Researcher: This site asks a binder to do two jobs at once. Target residues Phe34, Trp74, Ile76 and Ile97 offer a greasy surface that rewards nonpolar side chains, yet Asp78 sits among them, carrying a charge that is costly to bury without a partner. The target is the ribosomal silencing factor RsfS from Mesoaciditogaceae, perhaps one domain of it; proteins of this family keep the two ribosomal subunits from joining. The binder is a nanobody, numbered sequentially along its chain.

Target sequence: MSTLRKICDEILKEEDPNLVLLKMKGLSYLTDYFVIVTANSNVNMRSIRDRILEILKAANHHVIFYDKGDDHDWMIIDAGEMVIHIFTKQAREFYDIESLWSDTDRLDPKEV

Starting nanobody: DVQLVESGGGLVQPGGSLRLSCAASGRIDGPDIMGWFRQAPGKEREFVVAIIYEIIIKDAVSLEGRFTISRDNAKNTVYLQINSLRPEDTAVYYCASGAPPRRYELKKESGYDYWGQGTLVTVSS

Structure prediction before any mutation:
């Protein structure tokens, strides 16, 4: 099971995560995938972040950057080949970042 | 610290196009956020567009589709392509850079730590 699949499976344990997986390859030279998830609170955001970081650590996968602390409405984990975006619902709607990509760029998280 | 130098401003006729450049030197810890603002004579500085990674953050000025931001990471340079220029686009255009803790203030001056001196765009009739 790929590290990306393990991350998606962990996110899918959340209540209503609204998980979106975007294929960036050919669209971005910085990363291959965006993983976009909604958290229901700041506590939930940190929990999701920390669980994803544990999966990356267990896979010996390098983390370039991640947001620390507890006062965010948008957290990023940059793992090179994938960038994980964790939003509050309000911030996700406000920034609407996923509208920048076509529907053909979306992947089924259960098939990666 | 980050130093920002804008270029590419000038006098242009309505319907014309300009490409503004913002060369950055130095590094910030984490993903750098680059934005463009503008200030017309007698008006407040207003957000135009920003980029973080390949994510483009738009607002009222940029939602019309006349403003396109792009980034060349090898040159550490951000560009603003302005098409179909109108007299109301006349302004000093500023490049700005911010750090991740302020990303949710991306459409506000307060979200940015470093600023260029600006480049003047004049659209004559």
């Amino acid at each position: 099971m790929s590290t990306l699949r393990k991350i998606c499976d962990e996110i899918l344990k959340e209540e209503d995560p609204n998980l979106v997986l975007l294929k960036m390859k050919g669209l971005s030279y910085l990363t291959d995938y965006f993983v976009i998830v909604t958290a229901n609170s700041n506590v939930n955001m940190r929990s999701i972040r920390d669980r994803i970081l544990e999966i990356l650590k267990a896979a010996n996968h390098h983390v370039i950057f991640y947001d620390k602390g507890d006062d965010h409405d948008w957290m990023i984990i940059d793992a090179g080949e994938m960038v994980i975006h964790i939003f509050t619902k309000q911030a996700r709607e406000f920034y609407d970042i996923e509208s920048l990509w076509s529907d053909t760029d979306r992947l089924d998280p259960k098939e990666v | 610290d980050v130093q920002l130098v804008e270029s590419g401003g000038g006098l242009v006729q309505p319907g014309g196009s300009l490409r503004l450049s913002c060369a950055a030197s130095g590094r910030i810890d984490g993903p750098d956020i680059m934005g463009w603002f503008r200030q017309a004579p007698g008006k407040e500085r207003e957000f135009v567009v920003a980029i973080i990674y390949e994510i483009i953050i738009k607002d009222a000025v940029s939602l019309e589709g006349r403003f396109t931001i792009s980034r060349d990471n090898a040159k550490n340079t951000v560009y603003l392509q302005i098409n179909s220029l109108r007299p109301e686009d006349t302004a000093v255009y500023y490049c700005a850079s911010g750090a991740p803790p302020r990303r949710y203030e991306l459409k506000k001056e307060s979200g940015y730590d470093y600023w260029g001196q600006g480049t003047l765009v004049t659209v004559s009739s």

What holds the start in place?

Modeller: Mostly CDR2. Ile55 and Ile57 pack around Trp74, while Tyr53 covers Leu30, Ile76 and Val83 and hydrogen-bonds to Asp78. Pro31 in CDR1 and Pro100 in CDR3 rest on Phe65. Keep in mind that the complexes are modelled and the binding outcomes are predicted from them; nothing here is measured.

Researcher: The first candidate changes isoleucine 55 to glutamine. What is at stake?

Modeller: Ile55 packs on Phe34, Trp74 and Ile97. The replacement is expected to hurt badly, so the start remains the running best. The model finds no trustworthy placement for Gln55. Probably a polar amide is a poor substitute for a nonpolar side chain here.

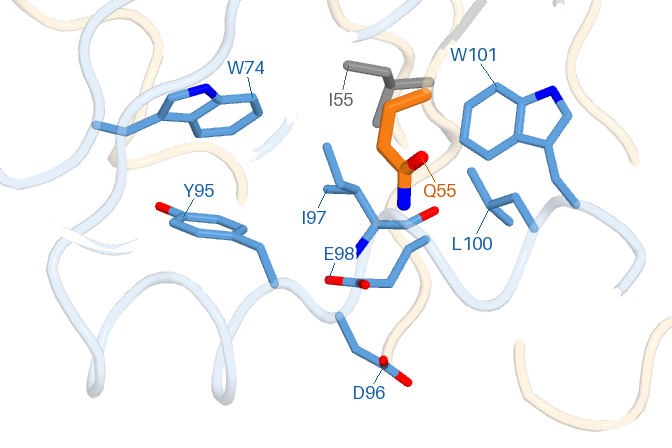
Isoleucine 55 to glutamine, laid onto the earlier pose, near Trp74, Tyr95 and Ile97, with the old side chain gray, the new one orange and the target blue. Each close-up shows one of several predicted models, with close polar atoms joined by dashes; only those that persist from model to model count as bonds in the text.

Researcher: Next, glycine 30 to aspartate in CDR1 together with arginine 103 to isoleucine in CDR3?

Modeller: Gly30 only grazes Phe65, and Arg103 hydrogen-bonds to Tyr95 through its own backbone. Together the replacements are expected to hurt badly, and the running best stands. Neither new residue is placed reliably. The old contacts don't explain so large a loss, nor can it be divided between the two.

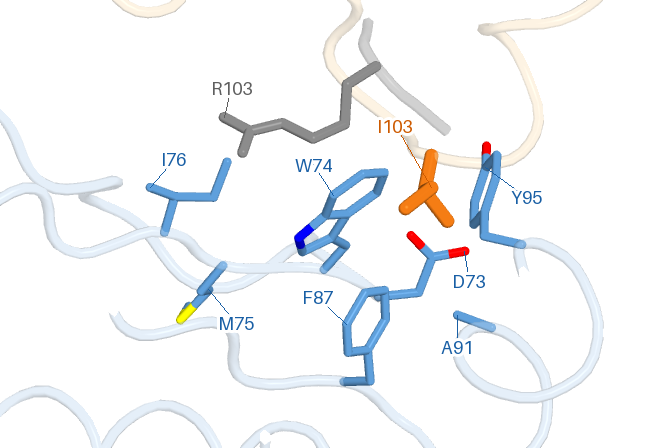
Arginine 103 to isoleucine, laid onto the earlier pose, near Trp74, Ile76 and Tyr95.

Researcher: And glycine 30 to valine, alone?

Modeller: That isolates the spot that grazes Phe65. The candidate is expected to hurt, though less severely, and isn't kept. Val30 has no dependable pose. Perhaps there is little room for a side chain at this position.

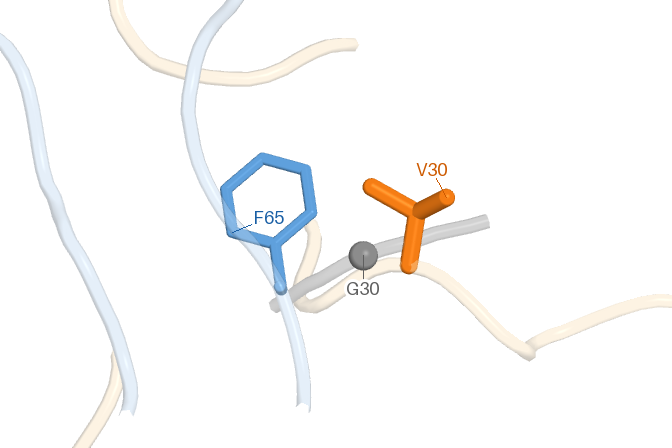
Glycine 30 to valine, beside Phe65.

Researcher: Now tyrosine 53 to glutamate, with tyrosine 104 to serine. The first touches Leu30, Ile76, Val83 and Asp78; the second packs on Tyr95 from CDR3.

Modeller: A large loss is predicted, and the running best is unchanged. No contacts can be read for either newcomer. A likely contributor is Glu53, which would bring negative charge towards Asp78, but the pair was never separated.

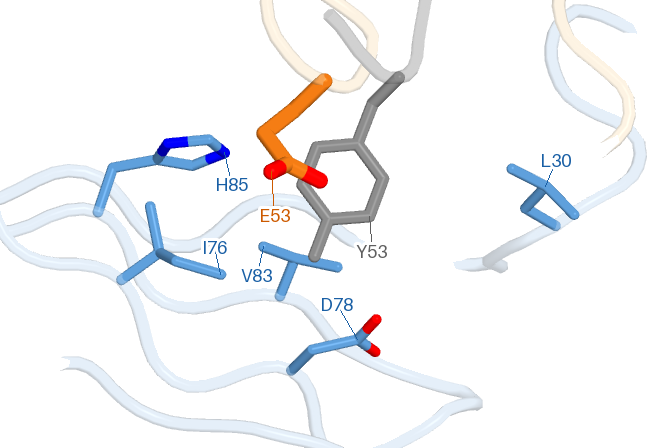
Tyrosine 53 to glutamate, near Leu30, Ile76, Asp78 and Val83.

Researcher: What about glycine 30 to asparagine plus glutamate 54 to glutamine?

Modeller: Gly30 brushes Phe65, and Glu54, in CDR2, lightly meets Leu27, Tyr29, Leu100 and Trp101. This pair, too, is expected to hurt badly and is dropped. The model commits to no position for either residue, and such light contacts don't account for the size of the drop.

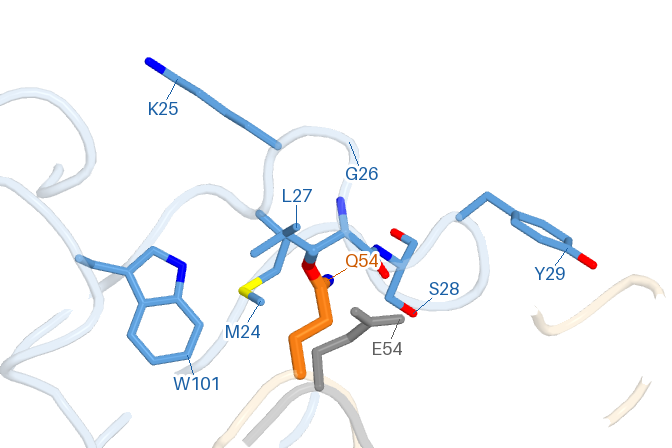
Glutamate 54 to glutamine, near Leu27, Tyr29 and Trp101.

Researcher: Consider proline 31 to arginine, with proline 101 to lysine. Pro31 packs on Phe65; Pro101, in CDR3, has no steady contact.

Modeller: The pair is expected to help, and it becomes the running best. Arg31 forms a salt bridge with Asp78, hydrogen-bonds to the backbone of Leu30 and packs on Leu30 and Ile64. Lys101 merely skims Phe65. The nanobody also shifts: Ile55 trades Phe34 for His85, while Glu54 packs on Phe34 and hydrogen-bonds to Ser28. Opposite charges meeting at Asp78 probably contribute, though the replacements came together.

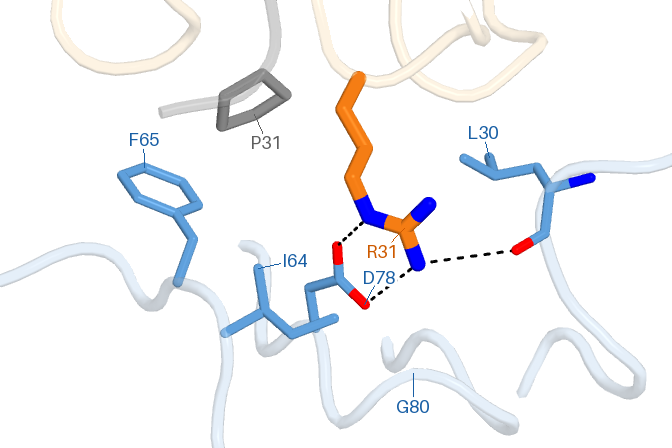
Proline 31 to arginine, near Leu30, Ile64, Phe65 and Asp78.

Researcher: On that background, tyrosine 53 to histidine and proline 100 to alanine?

Modeller: Tyr53 still covers Leu30, Ile76 and Val83 and bonds to Asp78; Pro100 sits on Phe65. The candidate is expected to hurt, so both replacements are discarded. Ala100 keeps Phe65, but His53 retains only Asp78. The smaller ring likely covers less nonpolar surface, although the pair leaves some doubt.

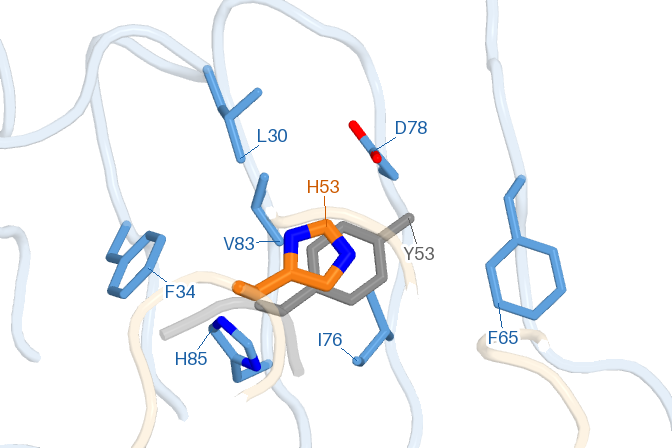
Tyrosine 53 to histidine, near Leu30, Ile76, Asp78 and Val83.

Researcher: Then tyrosine 53 to tryptophan, by itself, with the same contacts at stake?

Modeller: It is expected to hurt, and the running best holds. Trp53 stays on Ile76 and Val83 and adds Phe34 and His85, but gives up Leu30 and Asp78, including the hydrogen bond. Greasy contact alone apparently doesn't repay the lost polar one.

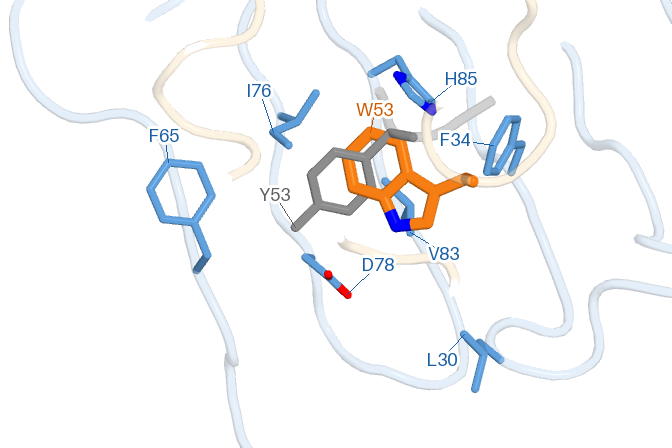
Tyrosine 53 to tryptophan, near Phe34, Ile76, Asp78 and His85.

Researcher: Isoleucine 55 to proline?

Modeller: Ile55 now packs on Trp74, His85 and Ile97. Replacing it is expected to hurt badly; the running best keeps its isoleucine. Pro55 can't be placed with confidence. Proline is nonpolar too, so its stiffness and different shape may be the trouble.

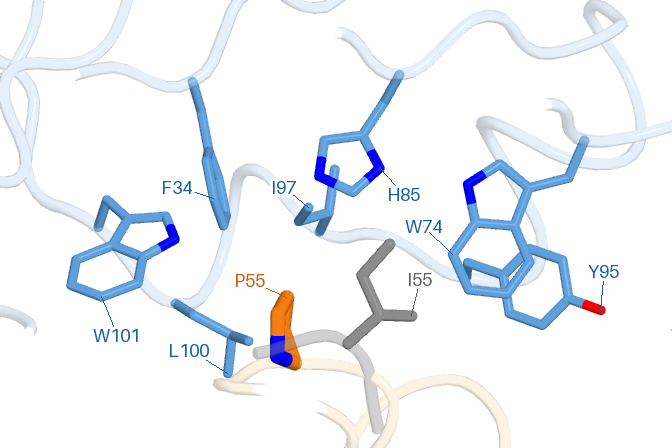
Isoleucine 55 to proline, laid onto the earlier pose, near Trp74, His85 and Ile97.

Researcher: Arginine 31 to proline, paired with tyrosine 104 to proline?

Modeller: Arg31 holds Asp78 and Leu30. Tyr104 packs on Asp67 and His72, and hydrogen-bonds to His72 and to the backbone of Trp74. A severe loss is predicted, and neither replacement is carried forward. The modelled interface is too uncertain to show new contacts. Two polar side chains vanish at once, which plausibly costs binding, but their shares are unknown.

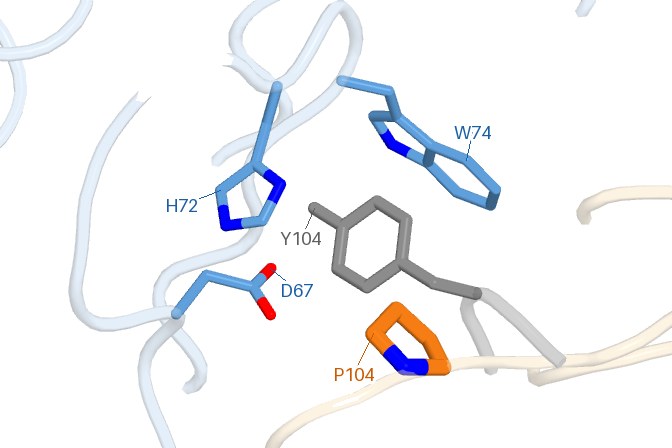
Tyrosine 104 to proline, laid onto the earlier pose, near Asp67, His72 and Trp74.

Researcher: Tyrosine 53 to valine, again alone?

Modeller: The residue at risk spans Leu30, Ile76, Val83 and Asp78. This candidate is expected to hurt badly and goes no further. Val53 gets no reliable pose. Valine is nonpolar but small, and it has no hydroxyl to hydrogen-bond with Asp78.

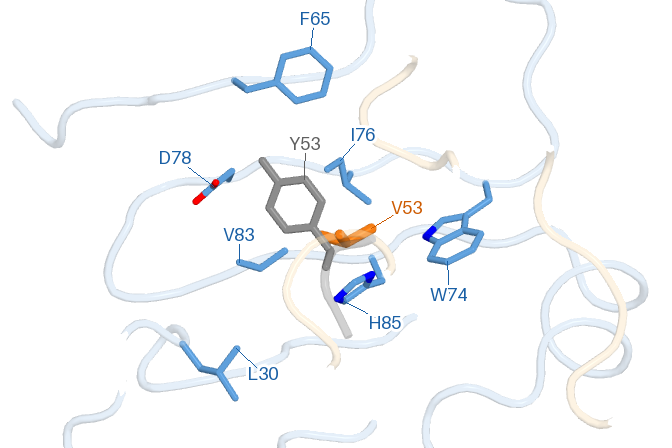
Tyrosine 53 to valine, near Leu30, Ile76, Asp78 and Val83.

Researcher: Arginine 31 to tyrosine, a single replacement at the residue that bridges to Asp78?

Modeller: It is expected to hurt badly, so Arg31 stays in the running best. Where Tyr31 would settle is unclear. Tyrosine can pack and hydrogen-bond, but it lacks the positive charge that pairs with Asp78, a probable reason for the loss.

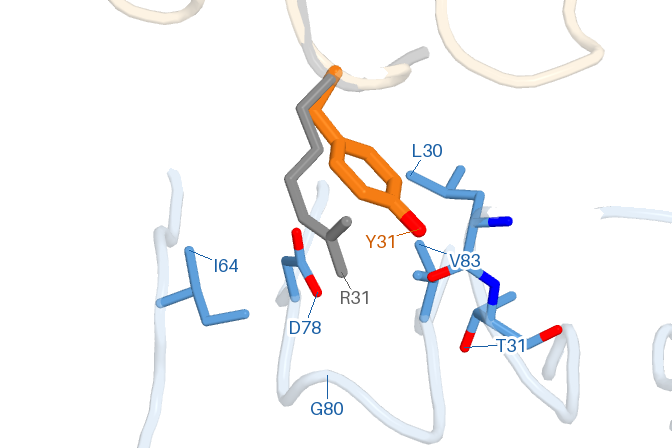
Arginine 31 to tyrosine, laid onto the earlier pose, near Leu30, Ile64 and Asp78.

Researcher: Glutamate 54 to phenylalanine with isoleucine 55 to tryptophan?

Modeller: Glu54 hydrogen-bonds to Ser28 and packs on Phe34; Ile55 lies against Trp74, His85 and Ile97. Together the replacements are expected to hurt badly, leaving the running best as it was. Neither aromatic residue is confidently positioned. Two much larger neighbours may simply be hard to fit, whichever matters more.

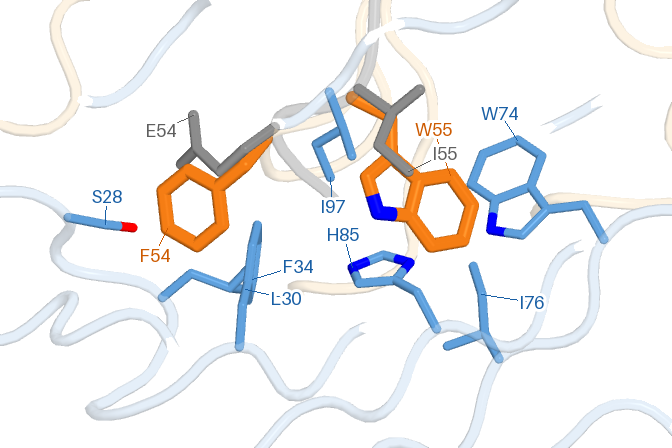
Isoleucine 55 to tryptophan and glutamate 54 to phenylalanine, laid onto the earlier pose, near Ser28, Phe34, Trp74 and Ile97.

Researcher: Leucine at both tyrosine 53 and glutamate 54?

Modeller: Those two hold Asp78 and its nonpolar neighbours on one side, Ser28 and Phe34 on the other. The double replacement is expected to hurt badly and is rejected. The pose moves: Leu53 packs on Phe34 and Val83, Leu54 on Leu27 and Trp101. Both hydrogen bonds disappear, a likely cost that the new greasy contacts don't cover.

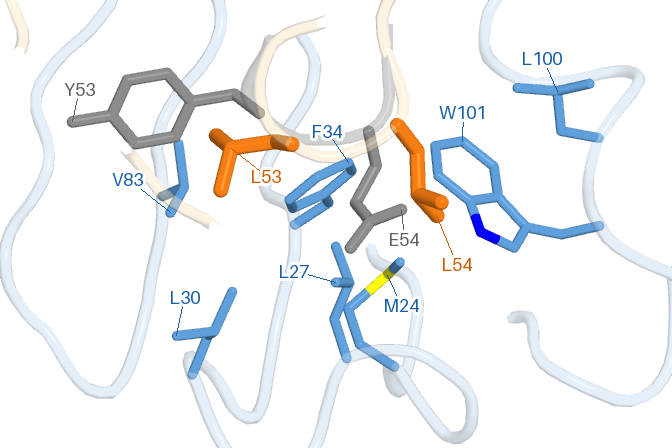
Tyrosine 53 and glutamate 54 to leucine, near Leu27, Phe34, Val83 and Trp101.

Researcher: Aspartate 32 to threonine, in CDR1? Asp32 has no steady target contact.

Modeller: It is expected to help and joins the running best. Thr32 touches nothing either, but its neighbour Arg31 now packs on Asp78 and hydrogen-bonds to the backbone of Gly80, and Ile52 reaches Trp74. In exchange, Glu54 loses Ser28 and Ile57 loses Tyr95. Removing a negative charge beside Arg31 may leave it freer to serve the target.

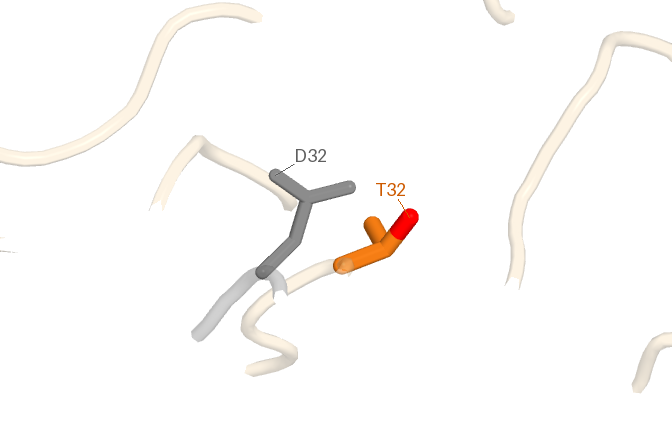
Aspartate 32 to threonine, with no target residue close enough to be drawn.

Researcher: Isoleucine 33 to valine, with arginine 102 to lysine?

Modeller: Ile33, in CDR1, has no steady contact; Arg102, in CDR3, grazes Asp71 and His72. The pair is expected to help and is carried forward. Val33 remains clear of the target, Lys102 packs on His72, and Ile57 loses Trp74. Such small changes don't clearly explain the gain, and neither replacement can claim it.

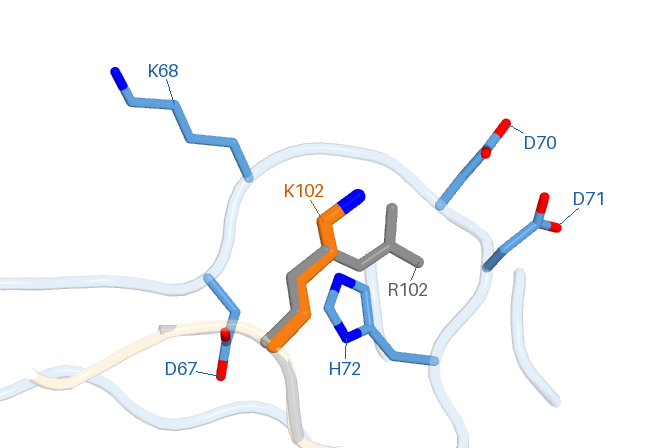
Arginine 102 to lysine, near Asp67, Asp71 and His72.

Researcher: What is the best design now, and what does it teach?

Modeller: It is the running best with Arg31, Thr32, Val33, Lys101 and Lys102, predicted to bind far better than the start.

Final design: DVQLVESGGGLVQPGGSLRLSCAASGRIDGRTVMGWFRQAPGKEREFVVAIIYEIIIKDAVSLEGRFTISRDNAKNTVYLQINSLRPEDTAVYYCASGAPKKRYELKKESGYDYWGQGTLVTVSS

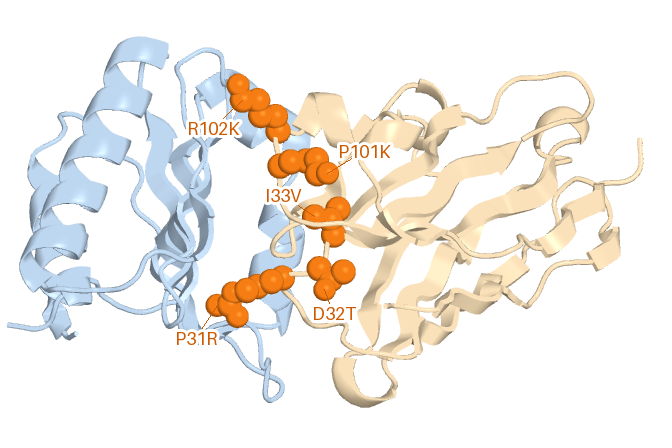
The whole final complex, target pale blue and binder pale orange, with the side chains that differ from the start as orange spheres.

Researcher: So what does this target want from a binder?

Modeller: The predictions favor a positive side chain at 31, where arginine pairs with Asp78 and reaches the backbone of Leu30 and Gly80; tyrosine alone there loses badly. Position 53 needs tyrosine's mix of ring and hydroxyl: valine and tryptophan each fail alone, and histidine, glutamate and leucine fail in pairs. Position 55 wants isoleucine against Trp74, His85, Tyr95 and Ile97, not glutamine or proline; tryptophan also fails, but only alongside a change at 54.

Glycine suits position 30, since valine alone hurts there. Keeping Glu54 looks prudent, though it was never tested by itself. In CDR3, Arg103 ends up in a salt bridge with Asp67 and hydrogen-bonded to the backbone of Trp74, so a positive charge looks useful there, while Pro100 covers Phe65. Above all, avoid trading the polar partners of Asp78 for purely greasy contact.